# Side-chain replacements in a minibinder against a Leptospira PIN domain protein

The target was a PIN domain protein from Leptospira, possibly one domain of a longer chain. Its site was mostly helical and mixed hydrophobic side chains with charged ones.

Target sequence: MSRIQRVYVDTSVYGGYFDKEFAEWTETFFEEVDQGKFKLVVSPLVTWELRNSPTWVREFYSRYYPESEALRITKETMTLGDTYLLNKVVGESSRRDCIHIACATIAKVDVLISWNFKHIVRLDRIKGYNLVNEKLGYSTLEIRNPMEILYHD

Starting binder, 82 residues: RLRRKLSPEEEKEEWDRIMKAALKDFVDYLIESNGGGSSLSDIDSDFLKDLISILSPDDDDDKSSISKALEEFMDFFEEYQQ

Predicted structure:
């Protein structure tokens, strides 16, 4: 049994630290990372998506990256991501979101967090991703927004 | 334990290293997908198009943004060979 939750973090969460709509909860999440309550997990796609971000976002990401688990994108990743599209969980324009889900699923993280309510953290989308996961023999992926995973005590 | 803010010089150094690692992973994916060969010059256009779909902005219907992403990747690809 793991004592530290492995949390896949998509690009929107790093941006959310500097977005006044999401900053309060995003700041709290990273405070809990600093306290050792979560292990950050990221993929090369997160890095690529941040390439044109403001320098303060890239500095923030770089500050946390050395202790993050860095995933790889493999043929299995791409095959699973394409299966979500083939099953019409989301449209073709959301292929990158499917790659985030596939990375997290294959890595068996405890939870994926995102502020992407349009394509990721939405009940029908979450159900769709996990129906494909279960059909193919993968574990169910917990998909939440950052506010939902904060400690309460 | 608070993570201290990086200086501009530290940020540039760390970001460059992180970005190189990400781009290397994409290149390795292309090589492995192209039948396991070691030659980057033999990459099938279908695998390159597959990578471009990952690298392009989501709701972007501007073909120049897609061409820019491909150009950025190909510049790195060339650099990686050295």
């Amino acid at each position: 049994m793991s004592r530290i939750q492995r949390v896949y973090v998509d690009t929107s969460v790093y941006g959310g630290y500097f977005d006044k709509e999401f900053a309060e909860w995003t700041e709290t999440f990273f405070e809990e990372v600093d306290q050792g309550k979560f292990k950050l997990v990221v993929s090369p796609l997160v890095t690529w998506e941040l390439r044109n971000s403001p320098t303060w976002v890239r500095e923030f990401y770089s500050r946390y990256y050395p202790e993050s688990e860095a995933l790889r994108i493999t043929k299995e990743t791409m095959t699973l991501g394409d299966t979500y599209l083939l099953n019409k969980v989301v449209g073709e324009s959301s292929r990158r979101d499917c790659i985030h889900i596939a990375c997290a699923t294959i890595a068996k993280v405890d939870v994926l967090i995102s502020w992407n309510f349009k394509h990721i953290v939405r009940l029908d989308r979450i159900k769709g991703y996990n129906l494909v996961n279960e059909k193919l023999g993968y574990s169910t992926l917990e998909i939440r927004n950052p506010m939902e995973i904060l400690y309460h005590d | 334990r608070l993570r201290r803010k990086l200086s501009p010089e530290e940020e540039k150094e760390e970001w460059d290293r992180i970005m190189k690692a990400a781009l290397k992973d994409f290149v390795d994916y292309l090589i492995e997908s192209n039948g396991g060969g070691s030659s980057l010059s033999d990459i099938d256009s279908d695998f390159l198009k597959d990578l471009i779909s990952i690298l392009s902005p989501d709701d972007d219907d501007d073909k120049s943004s897609i061409s820019k992403a491909l150009e950025e990747f190909m510049d790195f690809f060339e650099e990686y060979q050295q």

All structures and binding effects here came from model predictions, and experiments might show something different. Each variant was made from and compared with the baseline, the best design up to that point. Replacements always refer to the binder.

## D25H and Y29F

In binder helix 1, D25 formed a salt bridge with target R72, while Y29 lay against target T74 and M78. The predicted effect was neutral. H25 lost the bridge but kept a hydrogen bond to the target I73 backbone, and F29 retained the ring contacts, so neither the charge nor the hydroxyl seemed essential. The baseline stayed.

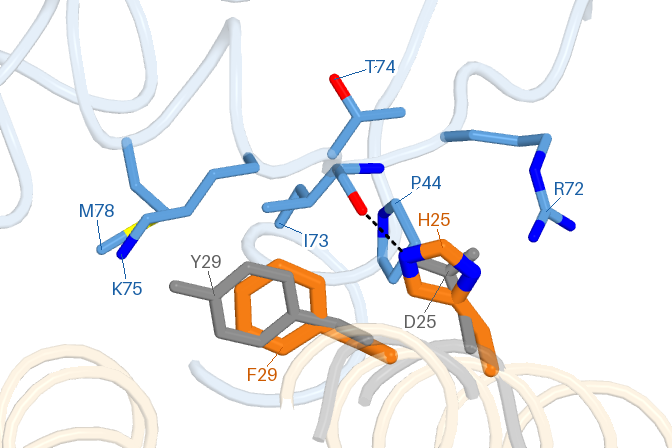
D25H and Y29F, with old side chains gray, new ones orange and target residues, including R72, I73 and M78, blue. Dashes in these pictures mark polar contacts in a single prediction; the text goes by what most predictions agree on, which may be fewer bonds.

## I18Q and F26M

Binder I18 touched target T47, S62 and Y65, and F26 touched target P44, W48 and I73. The predicted effect was strongly negative. No reliable pose emerged; burying a polar amide may have been costly, but the two replacements were not separated.

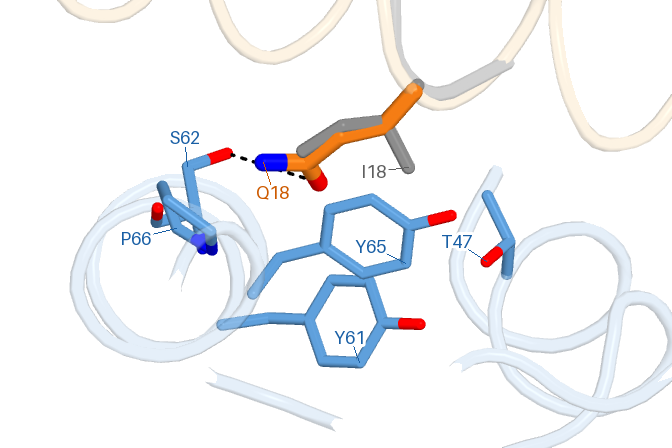
I18Q beside target T47, S62 and Y65.

## L6F and E32R

Binder L6 contacted target E59 and S62, while E32 grazed target R72. The modelled interaction got weaker. F6 moved to target R63, losing a backbone hydrogen bond to E59, and R32 found no lasting partner. The larger ring perhaps displaced its loop.

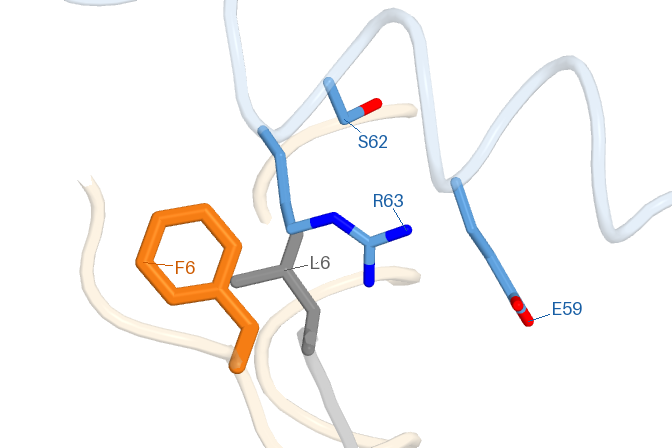
L6F near target E59, S62 and R63.

## S53T and D59E

Binder S53 hydrogen-bonded to target R95, and D59 brushed target S93. The modelled interaction held steady, as did the baseline. Both new residues lost contact, but binder I54 reached R95, possibly compensating.

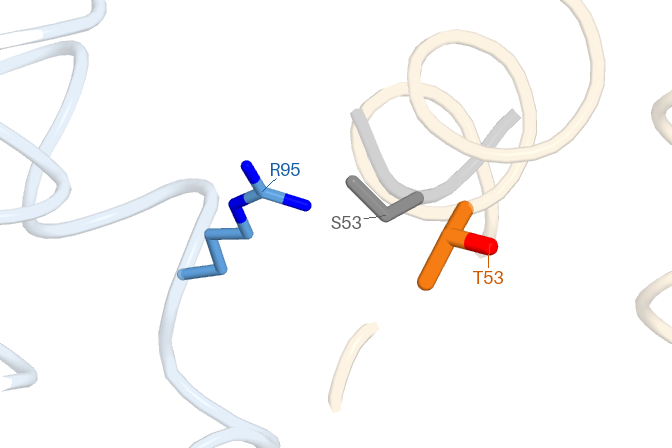
S53T next to target R95.

## F26L and D50H

Binder F26 spanned target P44, W48 and I73; D50 paired with target R95, close to the acidic D82. This time the modelled interaction got much weaker. L26 reached only P44, and H50 traded the salt bridge for a hydrogen bond to D82. Binder D25 also lost its backbone partner on the target, so several losses probably added up.

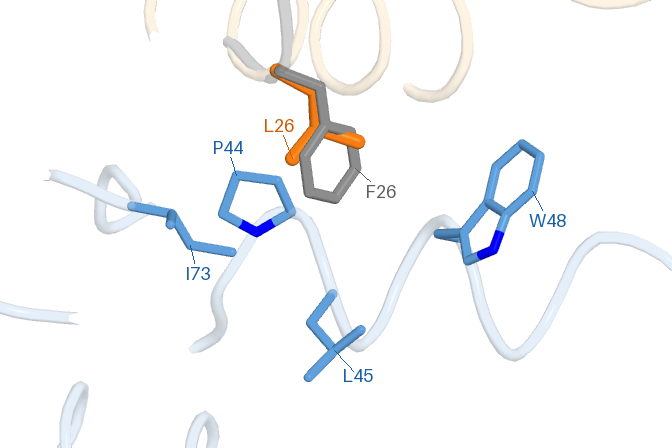
F26L among target P44, W48 and I73.

## R3N and D25W

Binder R3 skimmed target D34 and R63, while D25 bonded to target R72 and the I73 backbone. The predicted effect was negative. W25 rested against both residues but made neither bond, suggesting that bulk was a poor substitute for polar contacts.

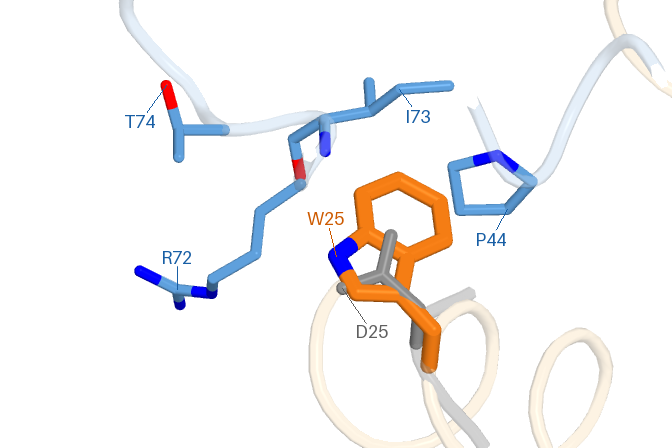
D25W beside target P44, R72 and I73.

## L2K and D28S

Binder L2 and D28 made only glancing contact with target D34 and R72, respectively. The variant had a large negative predicted effect. K2 had no steady partner and S28 still grazed R72, so the contacts did not explain the result.

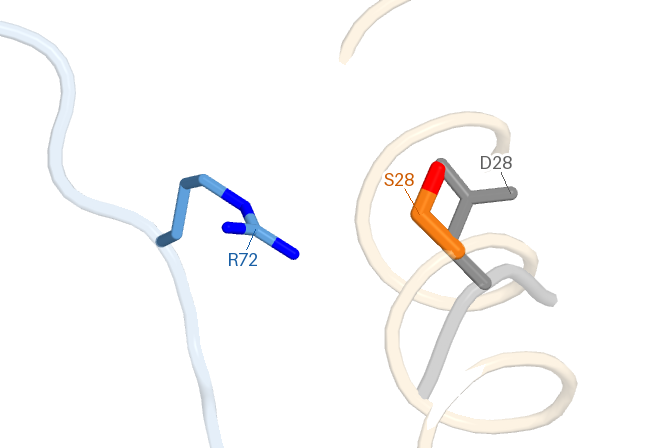
D28S near target R72.

## L23F, D50N and E72H

Binder L23 touched target W48, while binder D50 and E72 formed salt bridges with target R95 and R51. The modelled interaction weakened sharply, leaving no dependable pose. Removing two acids opposite arginines was a plausible cause, as was crowding at W48.

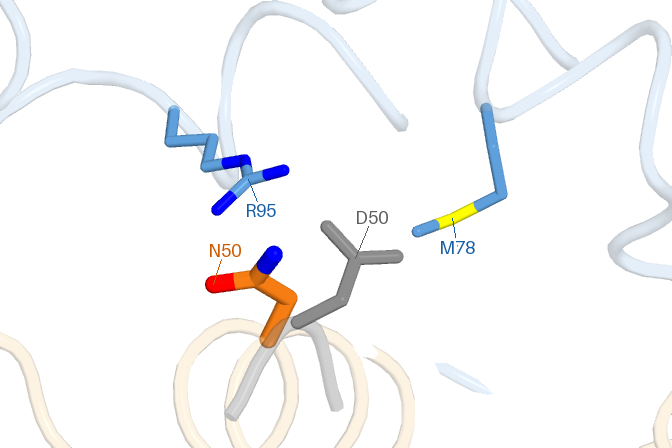
D50N near target M78 and R95.

## K12Q, I18N and S56A

Binder K12 had no steady contact, I18 sat against target T47, S62 and Y65, and S56 made a backbone hydrogen bond to target R96. The predicted effect was heavily negative. The binder could not be placed with confidence, though a second amide at position 18 again cast suspicion on polarity there.

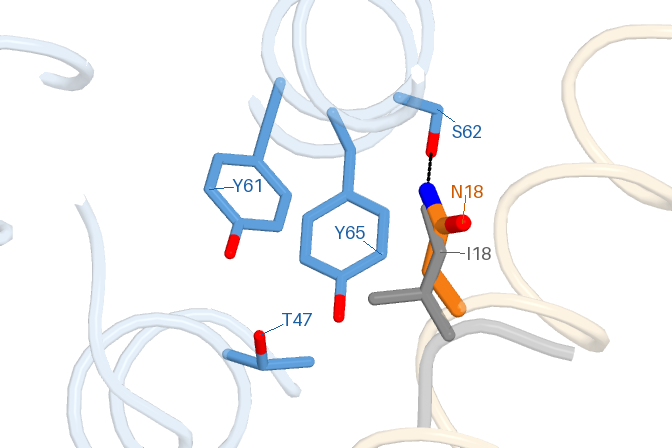
I18N beside target T47, S62 and Y65.

## E11D and F47I

Binder E11 lay against target E59, while F47, in binder helix 2, had no stable target contact. The modelled interaction got much stronger, and this variant became the baseline. D11 gained a salt bridge with target R63 despite sitting near the like-charged E59. Binder I54 also gained contact with target R95 and I99, and binder E72 with target W48. The bridge may have helped, but I47 could equally have adjusted how the helices sat.

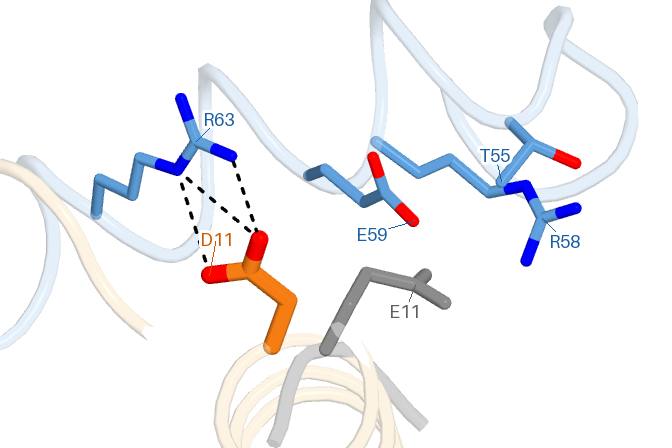
E11D near target E59 and R63.

## E14G, L55I and E72D

Binder E14 touched target S62, L55 touched target W48, and E72 engaged target W48, R51 and N52. A strongly negative predicted effect followed. I55 kept its contacts, but G14 scarcely reached S62 and D72 lost all its partners, including the R51 salt bridge. Aspartate was probably too short, and glycine may have loosened helix 1.

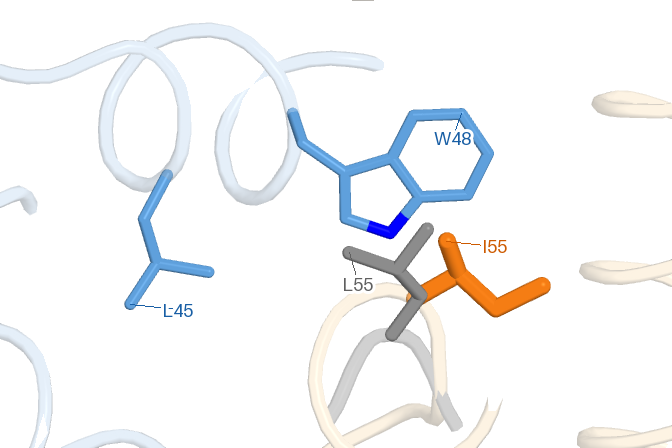
L55I beside target L45 and W48.

## E14L, L23I and I54V

Binder E14 met target S62, L23 met target W48, and I54 met target M78, R95 and I99. The predicted effect was positive, and all three replacements entered the baseline. L14 and I23 kept the same partners, while V54 gave up I99 and gained a backbone hydrogen bond to target R96. The smaller side chain perhaps let the backbone approach, although its contribution was not isolated.

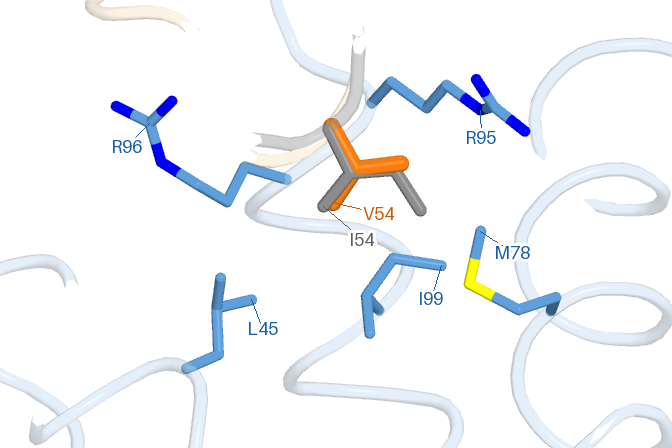
I54V among target M78, R95, R96 and I99.

## I18H and Y29T

Binder I18 contacted target T47, S62 and Y65, and Y29 now covered target I73, T74, K75 and M78. The modelled interaction became far weaker. H18 lost T47, and T29 lost K75 and M78. Both made new hydrogen bonds, which apparently could not repay the lost packing.

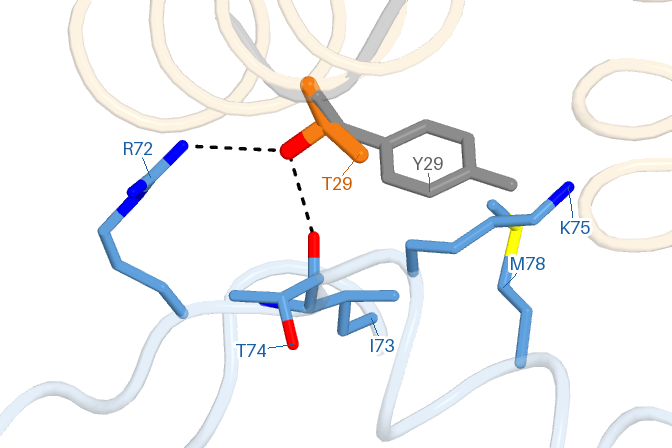
Y29T near target R72, I73, T74 and M78.

## I18A and D58E

Binder I18 had those same three partners, and D58 formed a salt bridge with target R96. The predicted effect was roughly neutral, leaving the baseline in place. A18 touched only target Y65, and E58 lost the bridge. Binder W15 and M19 picked up target S62 and T47, perhaps covering for the small alanine.

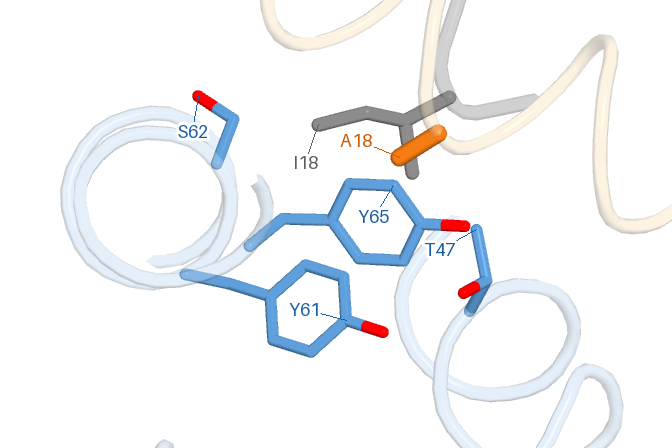
I18A beside target T47, S62 and Y65.

## I43V and D58E

In the binder's loops, I43 had no lasting target contact and D58 paired with target R96. The modelled interaction was essentially unchanged, and the variant was not kept. V43 stayed out of contact and E58 only brushed target S93 and R96, suggesting that this bridge was dispensable.

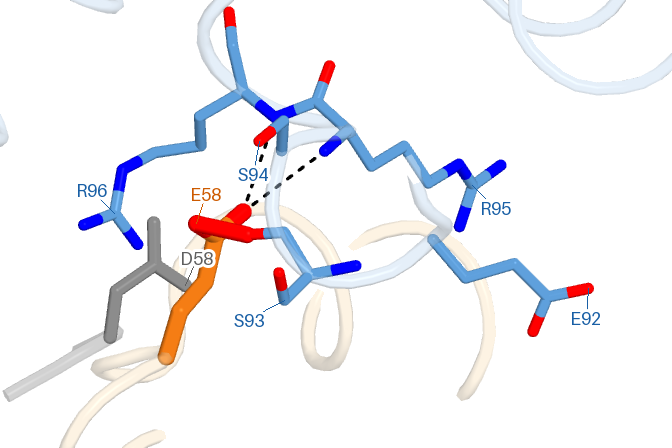
D58E near target S93 and R96.

## F26M, D59G and D61N

Binder F26 rested on target P44, W48 and I73, whereas binder D59 and D61 lacked steady partners. The predicted effect was neutral, so the baseline stood. M26 kept P44 and W48, and G59 grazed target S93. Flexible methionine seemed an adequate substitute, pointing toward I18Q in the earlier pair, although the baseline had since changed.

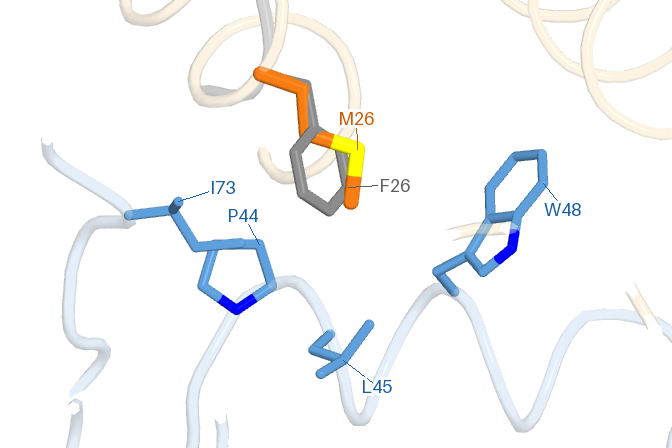
F26M among target P44, W48 and I73.

## A22Y, D58F and F73L

Binder A22 sat against target P44 and T47, D58 paired with target R96, and F73 touched target W48. The modelled interaction got much weaker, with no trustworthy pose. Tyrosine probably overfilled the space around alanine, though the other replacements may have contributed.

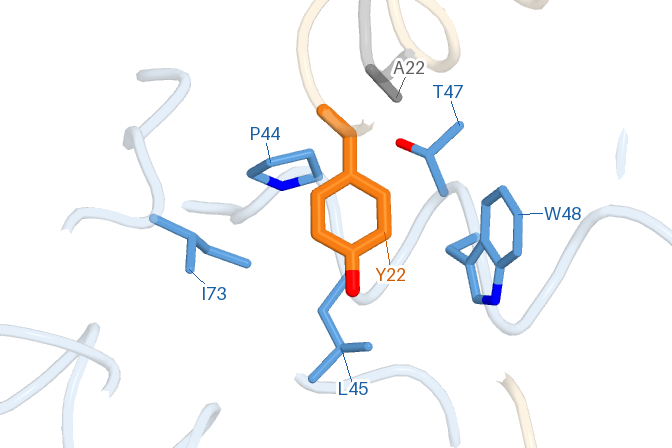
A22Y beside target P44, T47 and W48.

## R4E and D58E

Binder R4 had no steady partner, while D58 bridged to target R96. The modelled interaction stayed about the same, and neither replacement was kept. E4 remained free, and E58 lay near the like-charged target D97, again implying that the bridge mattered little.

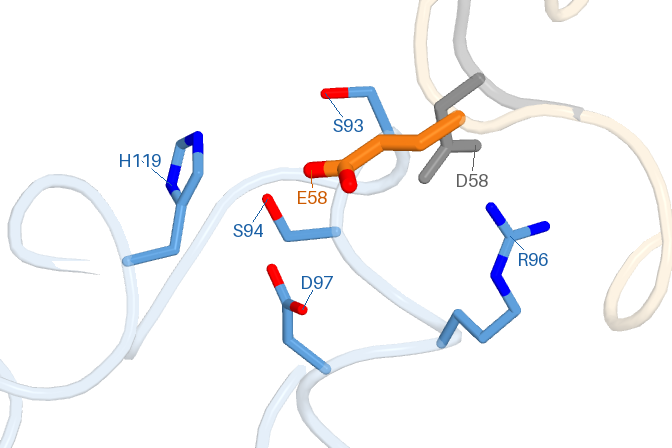
D58E near target R96 and D97.

## The final design and what the target wanted

The best design carried E11D, E14L, L23I, F47I and I54V, and its modelled interaction was much stronger than that of the starting binder.

Final sequence: RLRRKLSPEEDKELWDRIMKAAIKDFVDYLIESNGGGSSLSDIDSDILKDLISVLSPDDDDDKSSISKALEEFMDFFEEYQQ

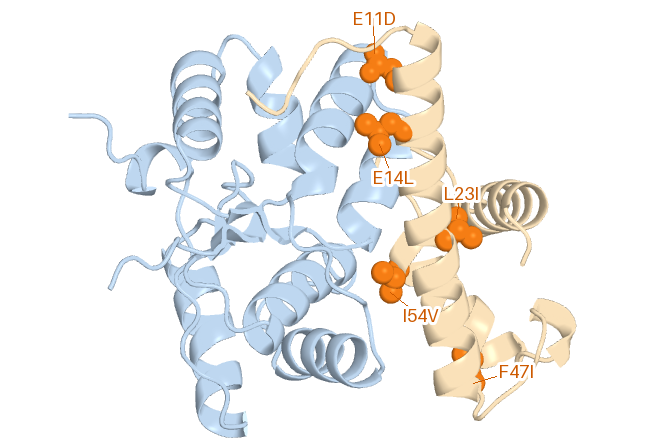
The final complex, with the target pale blue, the binder pale orange and side chains that differ from the start as orange spheres.

The predictions favored a hydrophobic face on binder helix 1, built from W15, I18, M19, A22, I23, F26 and Y29, with binder L55, F73 and F76 helping to surround target W48. They were most consistent with a nonpolar residue at binder position 18, a small one at 22, phenylalanine or methionine at 26, and an aromatic ring at 29.

Around that face, they favored acids that reached target arginines: binder D11 for R63, D50 for R95, and the longer E72 for R51. The salt bridge from binder D58 appeared optional. The changes to avoid, bearing in mind that each came with other replacements, were polar residues at 18, bulk at 22 or 25, loss of the ring at 29, neutralizing 50, and shortening or neutralizing 72.